Scientist: The target is a winged helix-turn-helix transcriptional regulator from Candidatus Naiadarchaeales.

Target sequence: MKYKLAEKLGKREKNIIKFLKENSGSCSLTSIRKYSGIPNTTLHRIIRKLERMNMILTIKVKKIRVIILAK

Starting nanobody, numbered sequentially along the chain: QVQLVESGGGVVQPGRSLRLSCAASGSGYRIIYMGWYRQAPGKQRELVASIDLDSGSTNYADSVKGRFTISRDNSKNTMYLQMNSLKPEDTAVYYCYAVGQFRDSRGRIAYALYWGQGTQVTVSS

Predicted complex (target, then binder):
């Protein structure tokens, strides 16, 4: 547990952040999955990591999950 | 742009209540979510409560469930956080946030996150 505060962004996480920036700061989770090709289980883990780091926020809009860059 | 103005913070004794307010204003955006984050000394910012302004669905951090209630006043575009049974662990700067829906330069629906400046809540005997 000593090192969870020192988590770093891997290549996949950086690519997701870049994709969000290229799309006006937000995308559906489905669009991110299609763009990245990352399996669902791994993608959910990455999204939770980015949320823990306060880099993104997840909301639901009419049952679609939308990922939004945090400022 | 969306502007958020928080109010209602203060210093209170344990077991007492406070009510925070966040008034949202702006143009070119439809506000669809609002909520509260807090940041305690030496800790990372954490989600406290959120409300989906279309459905009314709410979400709460486990540490505040049963004690805090998020609500809204549709006539004033204002969100409230009723904080009951306050504990010293609730001491933090509380930040209002909002999600605004807009059309980007390509005509696509997009979403942006806006923050207030924060209001201090201190729970101390």
């Amino acid at each position: 547990m000593k090192y969870k505060l020192a988590e770093k962004l891997g290549k996949r996480e950086k690519n997701i952040i870049k994709f969000l920036k290229e799309n006006s700061g937000s995308c559906s989770l489905t669009s991110i999955r299609k763009y990245s090709g990352i399996p669902n289980t791994t993608l959910h883990r990455i999204i939770r990591k980015l949320e823990r780091m306060n880099m993104i926020l997840t909301i639901k809009v009419k049952k679609i999950r939308v990922i939004i860059l945090a400022k | 742009q969306v502007q958020l103005v928080e109010s209602g913070g203060g210093v209170v004794q344990p077991g007492r209540s406070l009510r925070l307010s966040c008034a949202a204003s702006g143009s070119g955006y439809r506000i669809i979510y609002m909520g509260w984050y807090r940041q305690a000394p030496g800790k990372q910012r954490e989600l406290v409560a959120s409300i989906d302004l279309d459905s009314g669905s709410t979400n709460y951090a486990d540490s505040v469930k049963g004690r805090f209630t998020i609500s809204r006043d549709n006539s004033k575009n204002t969100m409230y956080l009723q904080m009951n049974s306050l504990k010293p662990e609730d001491t933090a700067v509380y930040y209002c946030y909002a999600v605004g829906q807009f059309r980007d330069s390509r005509g696509r629906i997009a979403y942006a996150l806006y923050w207030g400046q924060g209001t201090q809540v201190t729970v101390s005997s």

All structures and binding outcomes here are computational predictions, and none has been measured.

How does the nanobody fare with Gly100Ala/Tyr111Pro, both in CDR3?

Colleague: It ranks far worse, with no reliable placement on the target. In the starting design, Tyr111 lies against the target's Ser26, Val61, Val66 and Ile68, and its backbone hydrogen-bonds to Ser26. Proline removes the aromatic ring and constrains the backbone, so it could disturb both interactions. Gly100 has no consistent contact, but alanine there might restrict the loop.

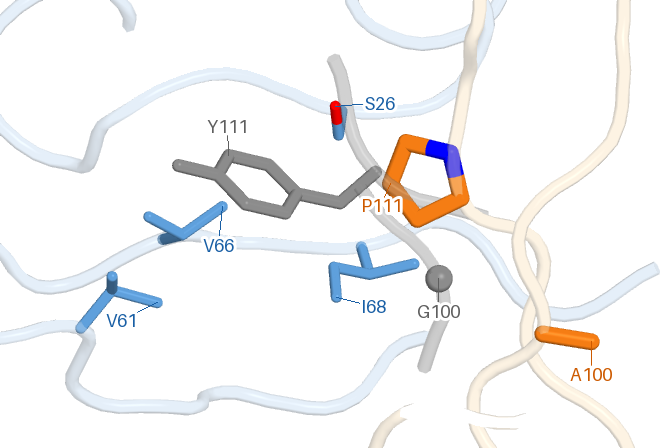
Tyr111Pro and Gly100Ala near target Ser26, Val61, Val66 and Ile68, with old side chains gray, new ones orange and target residues blue. Each close-up shows one of several predicted models, with close polar atoms joined by dashes; some don't hold up in repeat predictions, and the text doesn't count them.

Scientist: What about Tyr33Phe in CDR1, with Ala112Tyr in CDR3?

Colleague: That design is a poorer predicted binder. Tyr33 rests on the target's Ile59 and hydrogen-bonds to the backbone of its Lys60. Phenylalanine keeps the Ile59 contact but lacks the hydroxyl, and the bond disappears, which may contribute. Position 112 only grazes the target's Ile68 with either side chain.

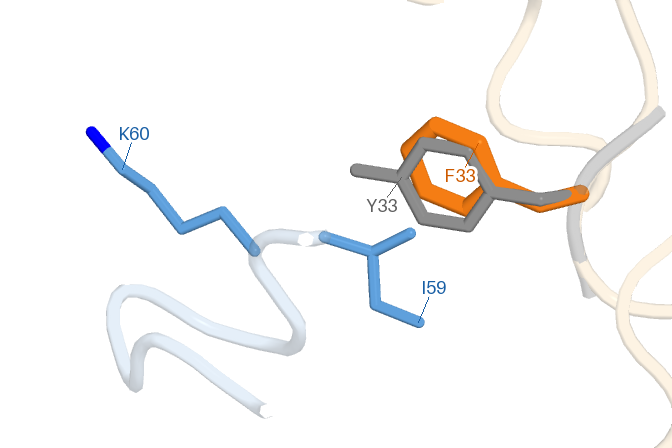
Tyr33Phe beside target Ile59 and Lys60.

Scientist: And Asp52Phe in CDR2, with Asp104Glu in CDR3?

Colleague: The ranking is about level. Phe52 settles against the target's Lys60, which Asp52 only brushes. Glu104 keeps the hydrogen bond to target Ser24 but loses the close packing there. Elsewhere, the binder's Phe102 meets Ser24 and its Arg108 bonds to the backbone of target Asn23 and Ser26, while Tyr33 loses its bond to Lys60. Gains and losses may cancel, and the starting nanobody remains the working design.

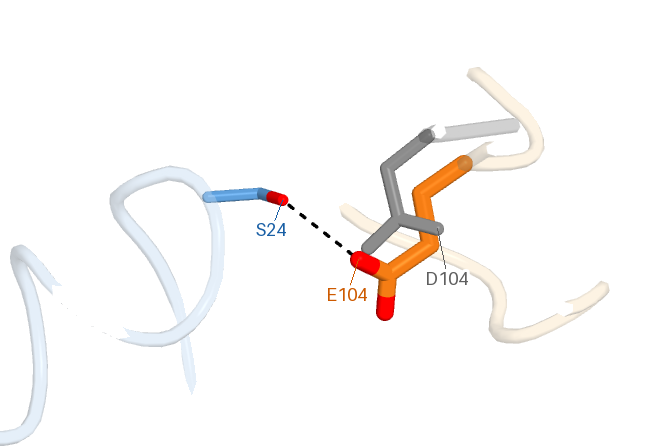
Asp104Glu next to target Ser24.

Scientist: What comes of Tyr97Trp/Tyr111Gln?

Colleague: A far poorer predicted binder, whose position on the target is uncertain. Tyr97, in CDR3, normally leans on the target's Leu57, and tryptophan might crowd that spot. Glutamine at 111 puts a flexible polar chain where a ring covered a largely hydrophobic patch. Either could be responsible.

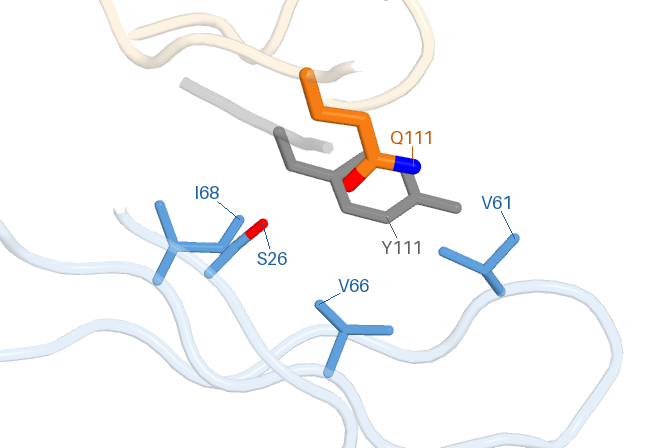
Tyr111Gln overlaid on the earlier design's pose, with target Ser26, Val61, Val66 and Ile68.

Scientist: How does Tyr33Glu/Tyr111Asn compare?

Colleague: It ranks far worse, and no dependable complex emerges. Asparagine is small and polar, probably a poor cover for the target's Val61, Val66 and Ile68. At 33, a charged glutamate cannot donate the hydrogen bond that tyrosine appears to offer the backbone of target Lys60.

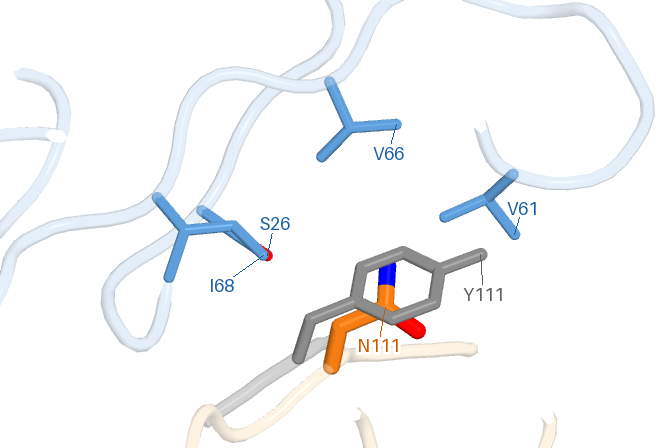
Tyr111Asn with target Ser26, Val61, Val66 and Ile68.

Scientist: What does Tyr33Ala/Tyr97Arg do?

Colleague: This one ranks worse. Ala33 is too short to keep hold of the target's Ile59 or Lys60. Arg97 still lies against target Leu57, plausibly through the hydrocarbon part of its chain. The target's Ile68 also changes partners, losing the binder's Val99 and gaining its Leu113. The losses at 33 are a likely cost, though the two mutations cannot be separated.

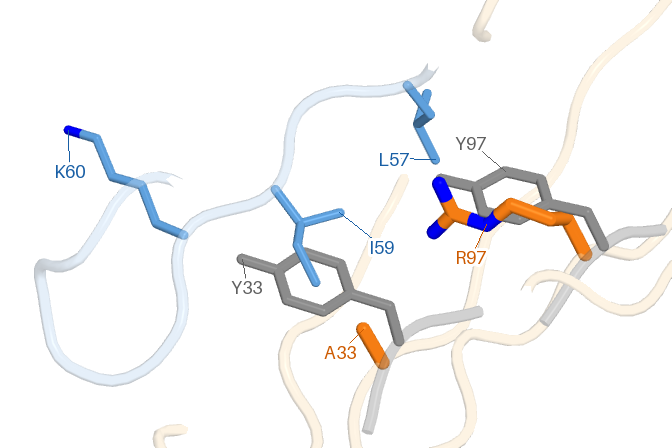
Tyr33Ala and Tyr97Arg around target Leu57, Ile59 and Lys60.

Scientist: And Tyr33Trp with Leu113Asn, in CDR3?

Colleague: The pair makes a far poorer predicted binder, and the nanobody shifts on the target. Trp33 keeps the contact with target Ile59 but not the bond to Lys60. Asn113 touches target Ile68 instead of leucine's partners, Leu57 and Ala70. The binder's Tyr97 leaves Leu57, its Asp104 leaves Ser24, and its Arg30 comes near the target's like-charged Lys62. New contacts from binder Ile32 to target Val61 and binder Gln44 to target Asn54 apparently do not compensate.

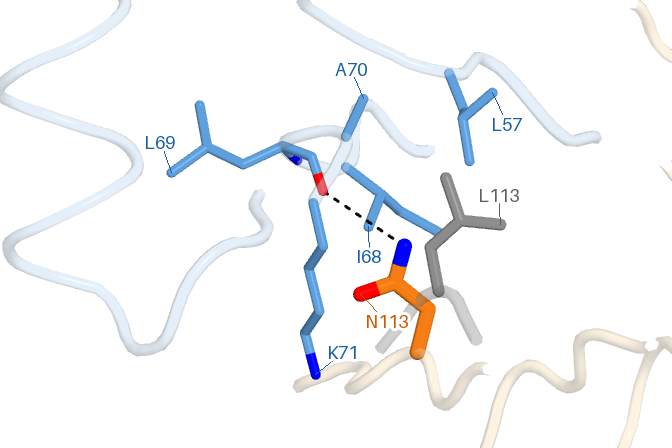
Leu113Asn near target Leu57, Ile68, Leu69, Ala70 and Lys71.

Scientist: Where does Tyr33Val/Tyr111Thr land?

Colleague: It ranks far worse than the working design, without a credible binding arrangement. Both rings become short, branched side chains. Valine cannot supply a side-chain hydrogen bond to target Lys60, and threonine probably cannot span the surface that Tyr111 covers.

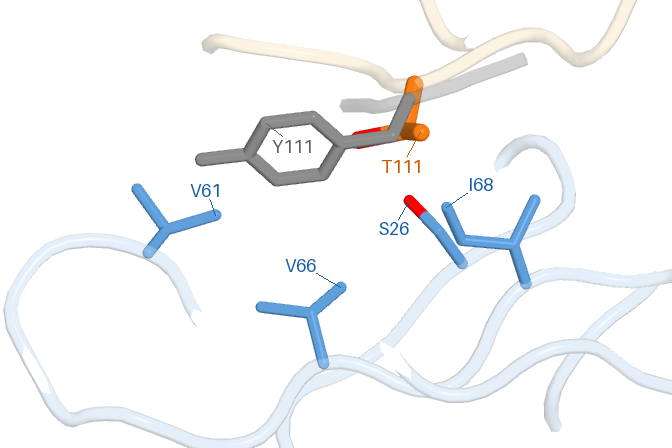
Tyr111Thr superimposed on the earlier design's pose, beside target Ser26, Val61, Val66 and Ile68.

Scientist: What happens with Tyr33Trp/Tyr97Asn?

Colleague: The design ranks worse. The larger Trp33 reaches both Leu57 and Ile59 on the target, but makes no bond to Lys60. Asn97 gives up tyrosine's contact with Leu57 and finds no lasting replacement. Extra hydrophobic contact at 33 seems insufficient to offset those losses.

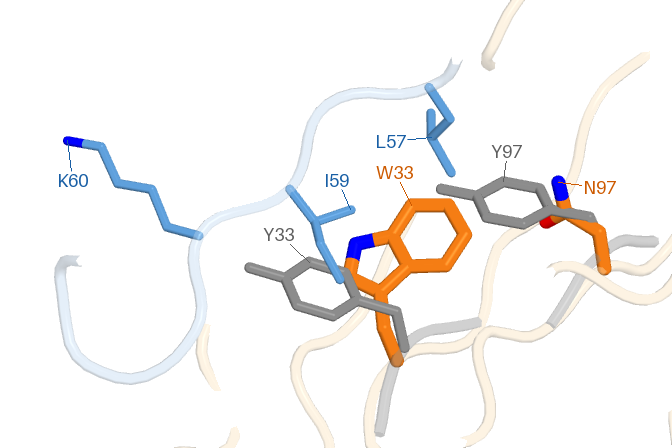
Tyr33Trp and Tyr97Asn with target Leu57, Ile59 and Lys60.

Scientist: How about Tyr33Arg with Tyr114Phe, in CDR3?

Colleague: That is a better predicted binder, and it becomes the working design. Arg33 gives up the packing against target Ile59 but keeps the bond to the Lys60 backbone, a job that suits a long hydrogen-bond donor. Neither residue at 114 touches the target consistently. The binder's Phe102 gains contact with target Ser24, and its Leu113 with target Ile68. Those additions may help, but neither mutation can be credited alone.

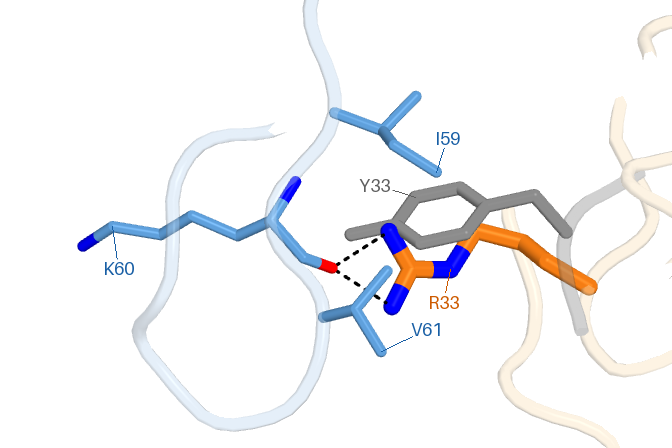
Tyr33Arg alongside target Ile59, Lys60 and Val61.

Scientist: On that background, what does Arg108His/Leu113Gln do in CDR3?

Colleague: It ranks better, so both mutations join the working design. Arg108 only skims the target's Asn23 at this stage, and His108 has no regular partner. Gln113 keeps leucine's contacts with target Leu57, Ile68 and Ala70, adds Leu69, and hydrogen-bonds to the backbone of Ile68 and Leu69. Its amide can pair with exposed backbone groups at a strand edge, as leucine's side chain cannot. That is the likelier source of the gain.

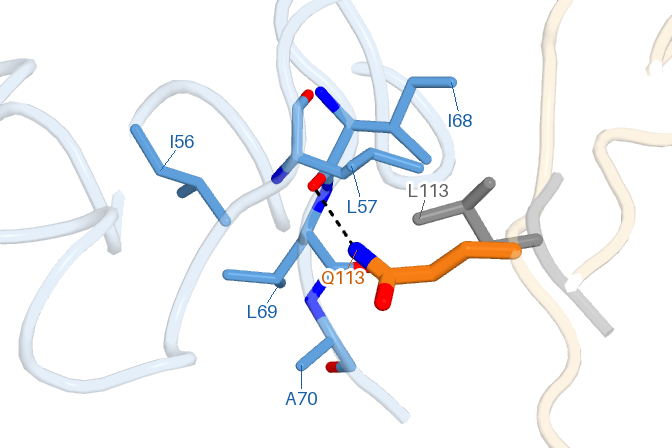
Leu113Gln among target Ile56, Leu57, Ile68, Leu69 and Ala70.

Scientist: What is the result of Phe102Met/Tyr111Val?

Colleague: A far poorer predicted binder, which cannot be placed with confidence. Two CDR3 rings go at once: Phe102 from against target Ser24, and Tyr111 from the patch around target Val61, Val66 and Ile68. Valine is hydrophobic but much smaller, so size or shape may matter at 111 as well.

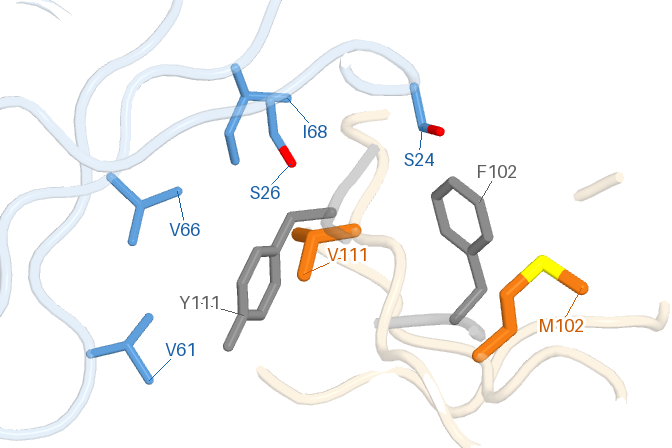
Tyr111Val and Phe102Met laid over the earlier design's pose, with target Ser24, Ser26, Val61, Val66 and Ile68.

Scientist: And Tyr111Phe/Gln113Leu?

Colleague: It ranks far worse. Phe111 preserves all of tyrosine's contacts, including the bond from its backbone to target Ser26. Leu113 keeps only Leu57 and Ala70, losing both the packing and the backbone hydrogen bonds at target Ile68 and Leu69. The contacts point toward position 113.

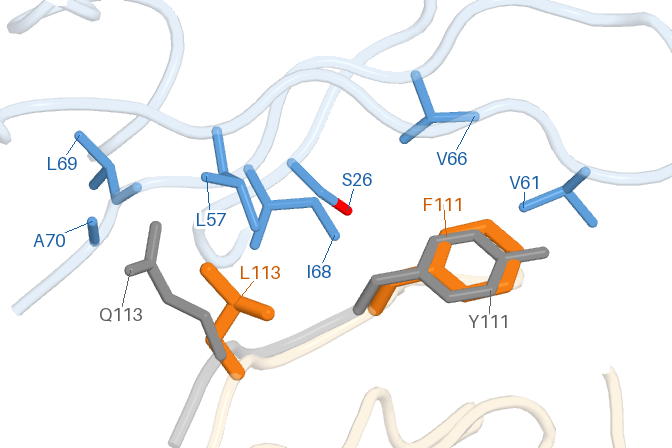
Tyr111Phe and Gln113Leu with target Ser26, Leu57, Val61, Val66, Ile68, Leu69 and Ala70.

Scientist: How does Phe102Tyr/Gln113Leu fare?

Colleague: This too is a far poorer predicted binder. Tyr102 trades packing against target Ser24 for a hydrogen bond to its backbone. Leu113 touches target Leu57, Ile68 and Ala70, but the glutamine's bonds are gone again. Two large drops sharing Gln113Leu suggest that those bonds matter, although each design carries a second mutation.

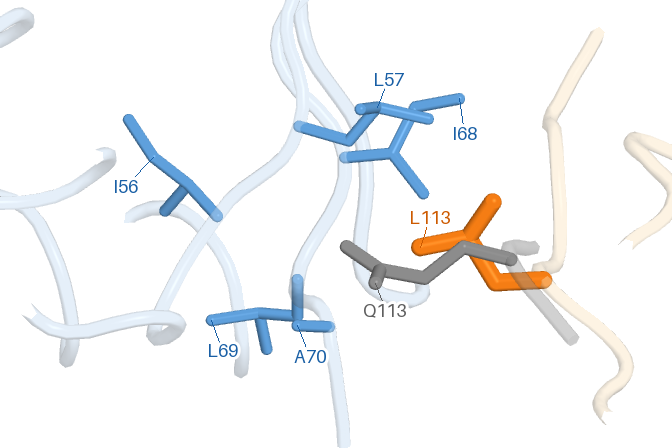
Gln113Leu beside target Ile56, Leu57, Ile68, Leu69 and Ala70.

Scientist: What about Phe102Trp/Tyr111Phe?

Colleague: It ranks about the same, and the working design stands. Trp102 lies against target Ser24 as phenylalanine does, Phe111 reproduces tyrosine's contacts, and the binder's Ile32 picks up target Val61. The hydroxyl at 111 therefore looks dispensable, which strengthens the case that losing Gln113 explains the drop with Tyr111Phe/Gln113Leu.

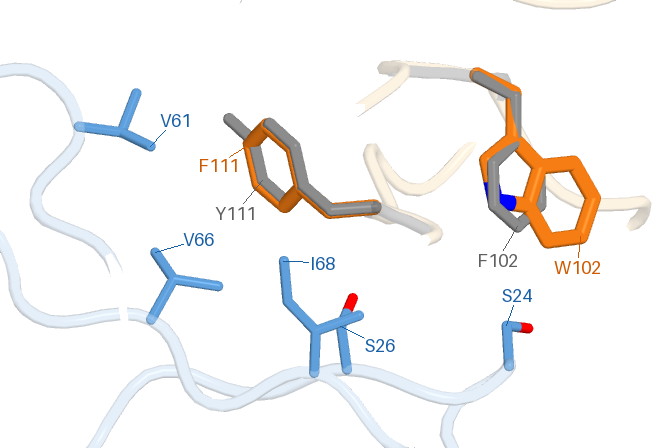
Tyr111Phe and Phe102Trp near target Ser24, Ser26, Val61, Val66 and Ile68.

Scientist: Where does Phe102Asn/Tyr111Ile come out?

Colleague: It ranks far worse, with the docking left unresolved. Asparagine removes the ring that meets target Ser24. Isoleucine suits the target's Val61, Val66 and Ile68 chemically, but lacks a broad, flat face. Every design with a nonaromatic residue at 111 so far lacks a trustworthy pose, though always alongside another mutation.

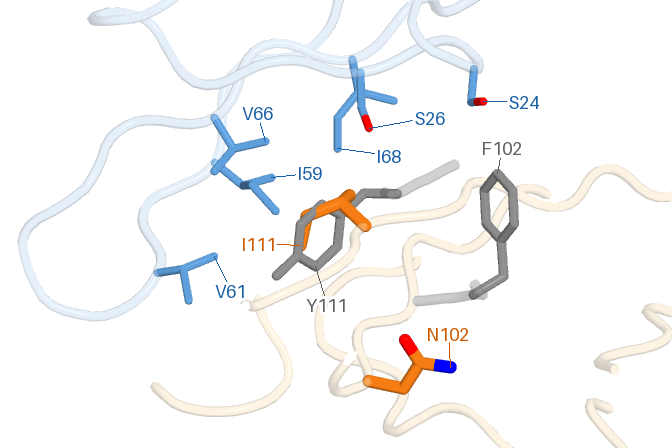
Tyr111Ile and Phe102Asn with target Ser24, Ser26, Ile59, Val61, Val66 and Ile68.

Scientist: And Arg33Thr with Ala110Asp, in CDR3?

Colleague: That gives a far poorer predicted binder, with no convincing fit to the target. Threonine is probably too short to inherit arginine's bond to the backbone of target Lys60. Ala110 lightly touches target Ser24 and Ser26, and aspartate would add bulk and charge there, right beside the binder's Tyr111. Either change could unsettle the interface.

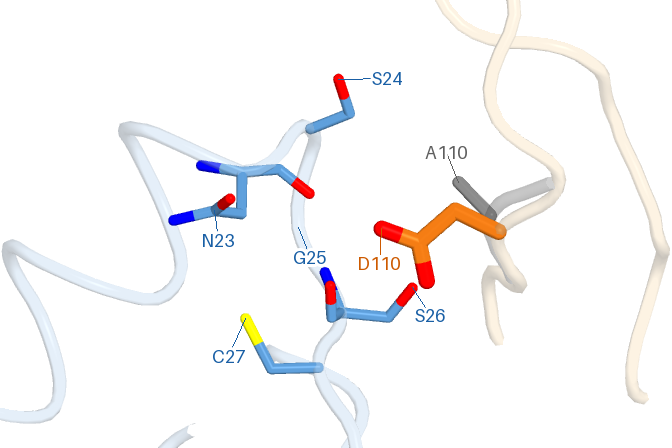
Ala110Asp placed on the earlier design's pose, near target Asn23, Ser24, Gly25, Ser26 and Cys27.

Scientist: Which design is best overall?

Colleague: The one carrying Tyr33Arg/Arg108His/Leu113Gln/Tyr114Phe. It ranks far better than the starting nanobody, and its interface is predicted with confidence.

Final sequence: QVQLVESGGGVVQPGRSLRLSCAASGSGYRIIRMGWYRQAPGKQRELVASIDLDSGSTNYADSVKGRFTISRDNSKNTMYLQMNSLKPEDTAVYYCYAVGQFRDSRGHIAYAQFWGQGTQVTVSS

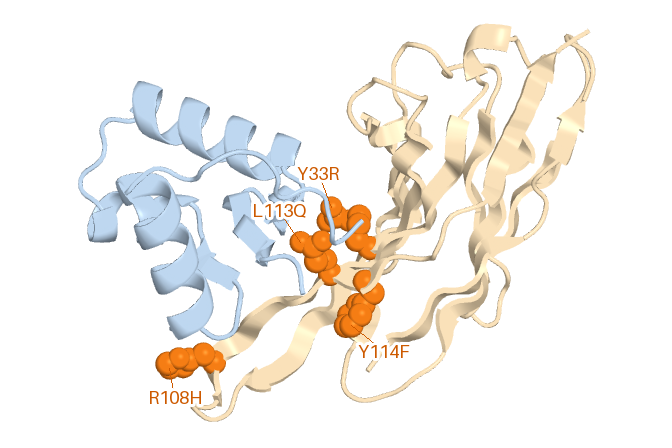
The whole final complex, with the target pale blue, the binder pale orange and side chains that differ from the start as orange spheres.

Scientist: So what does this target want from a binder?

Colleague: The predictions favor covering the hydrophobic face of its strands while hydrogen-bonding to their backbone. At binder position 111, that means an aromatic ring, tyrosine or phenylalanine, over target Val61, Val66 and Ile68, with a bond from the binder's backbone to Ser26. At 113 they favor glutamine, which bonds to the backbone of target Ile68 and Leu69. At 33 they favor a long donor, such as arginine, that reaches the backbone of target Lys60.

Around these, the binder's Tyr97 and Val99 cover target Leu57, Ile59 and Ile68, while an aromatic residue at 102 and an acidic one at 104 meet target Ser24. In the final model, binder Phe114 also touches target Lys71, and framework residues Tyr37, Gln44 and Arg45 meet target Leu57, Arg52 and Asn54, respectively.

The predictions argue against nonaromatic residues at 111, leucine or asparagine in place of Gln113, and short or acidic side chains at 33. Since every mutation comes with a partner, these preferences are inferences from patterns across designs.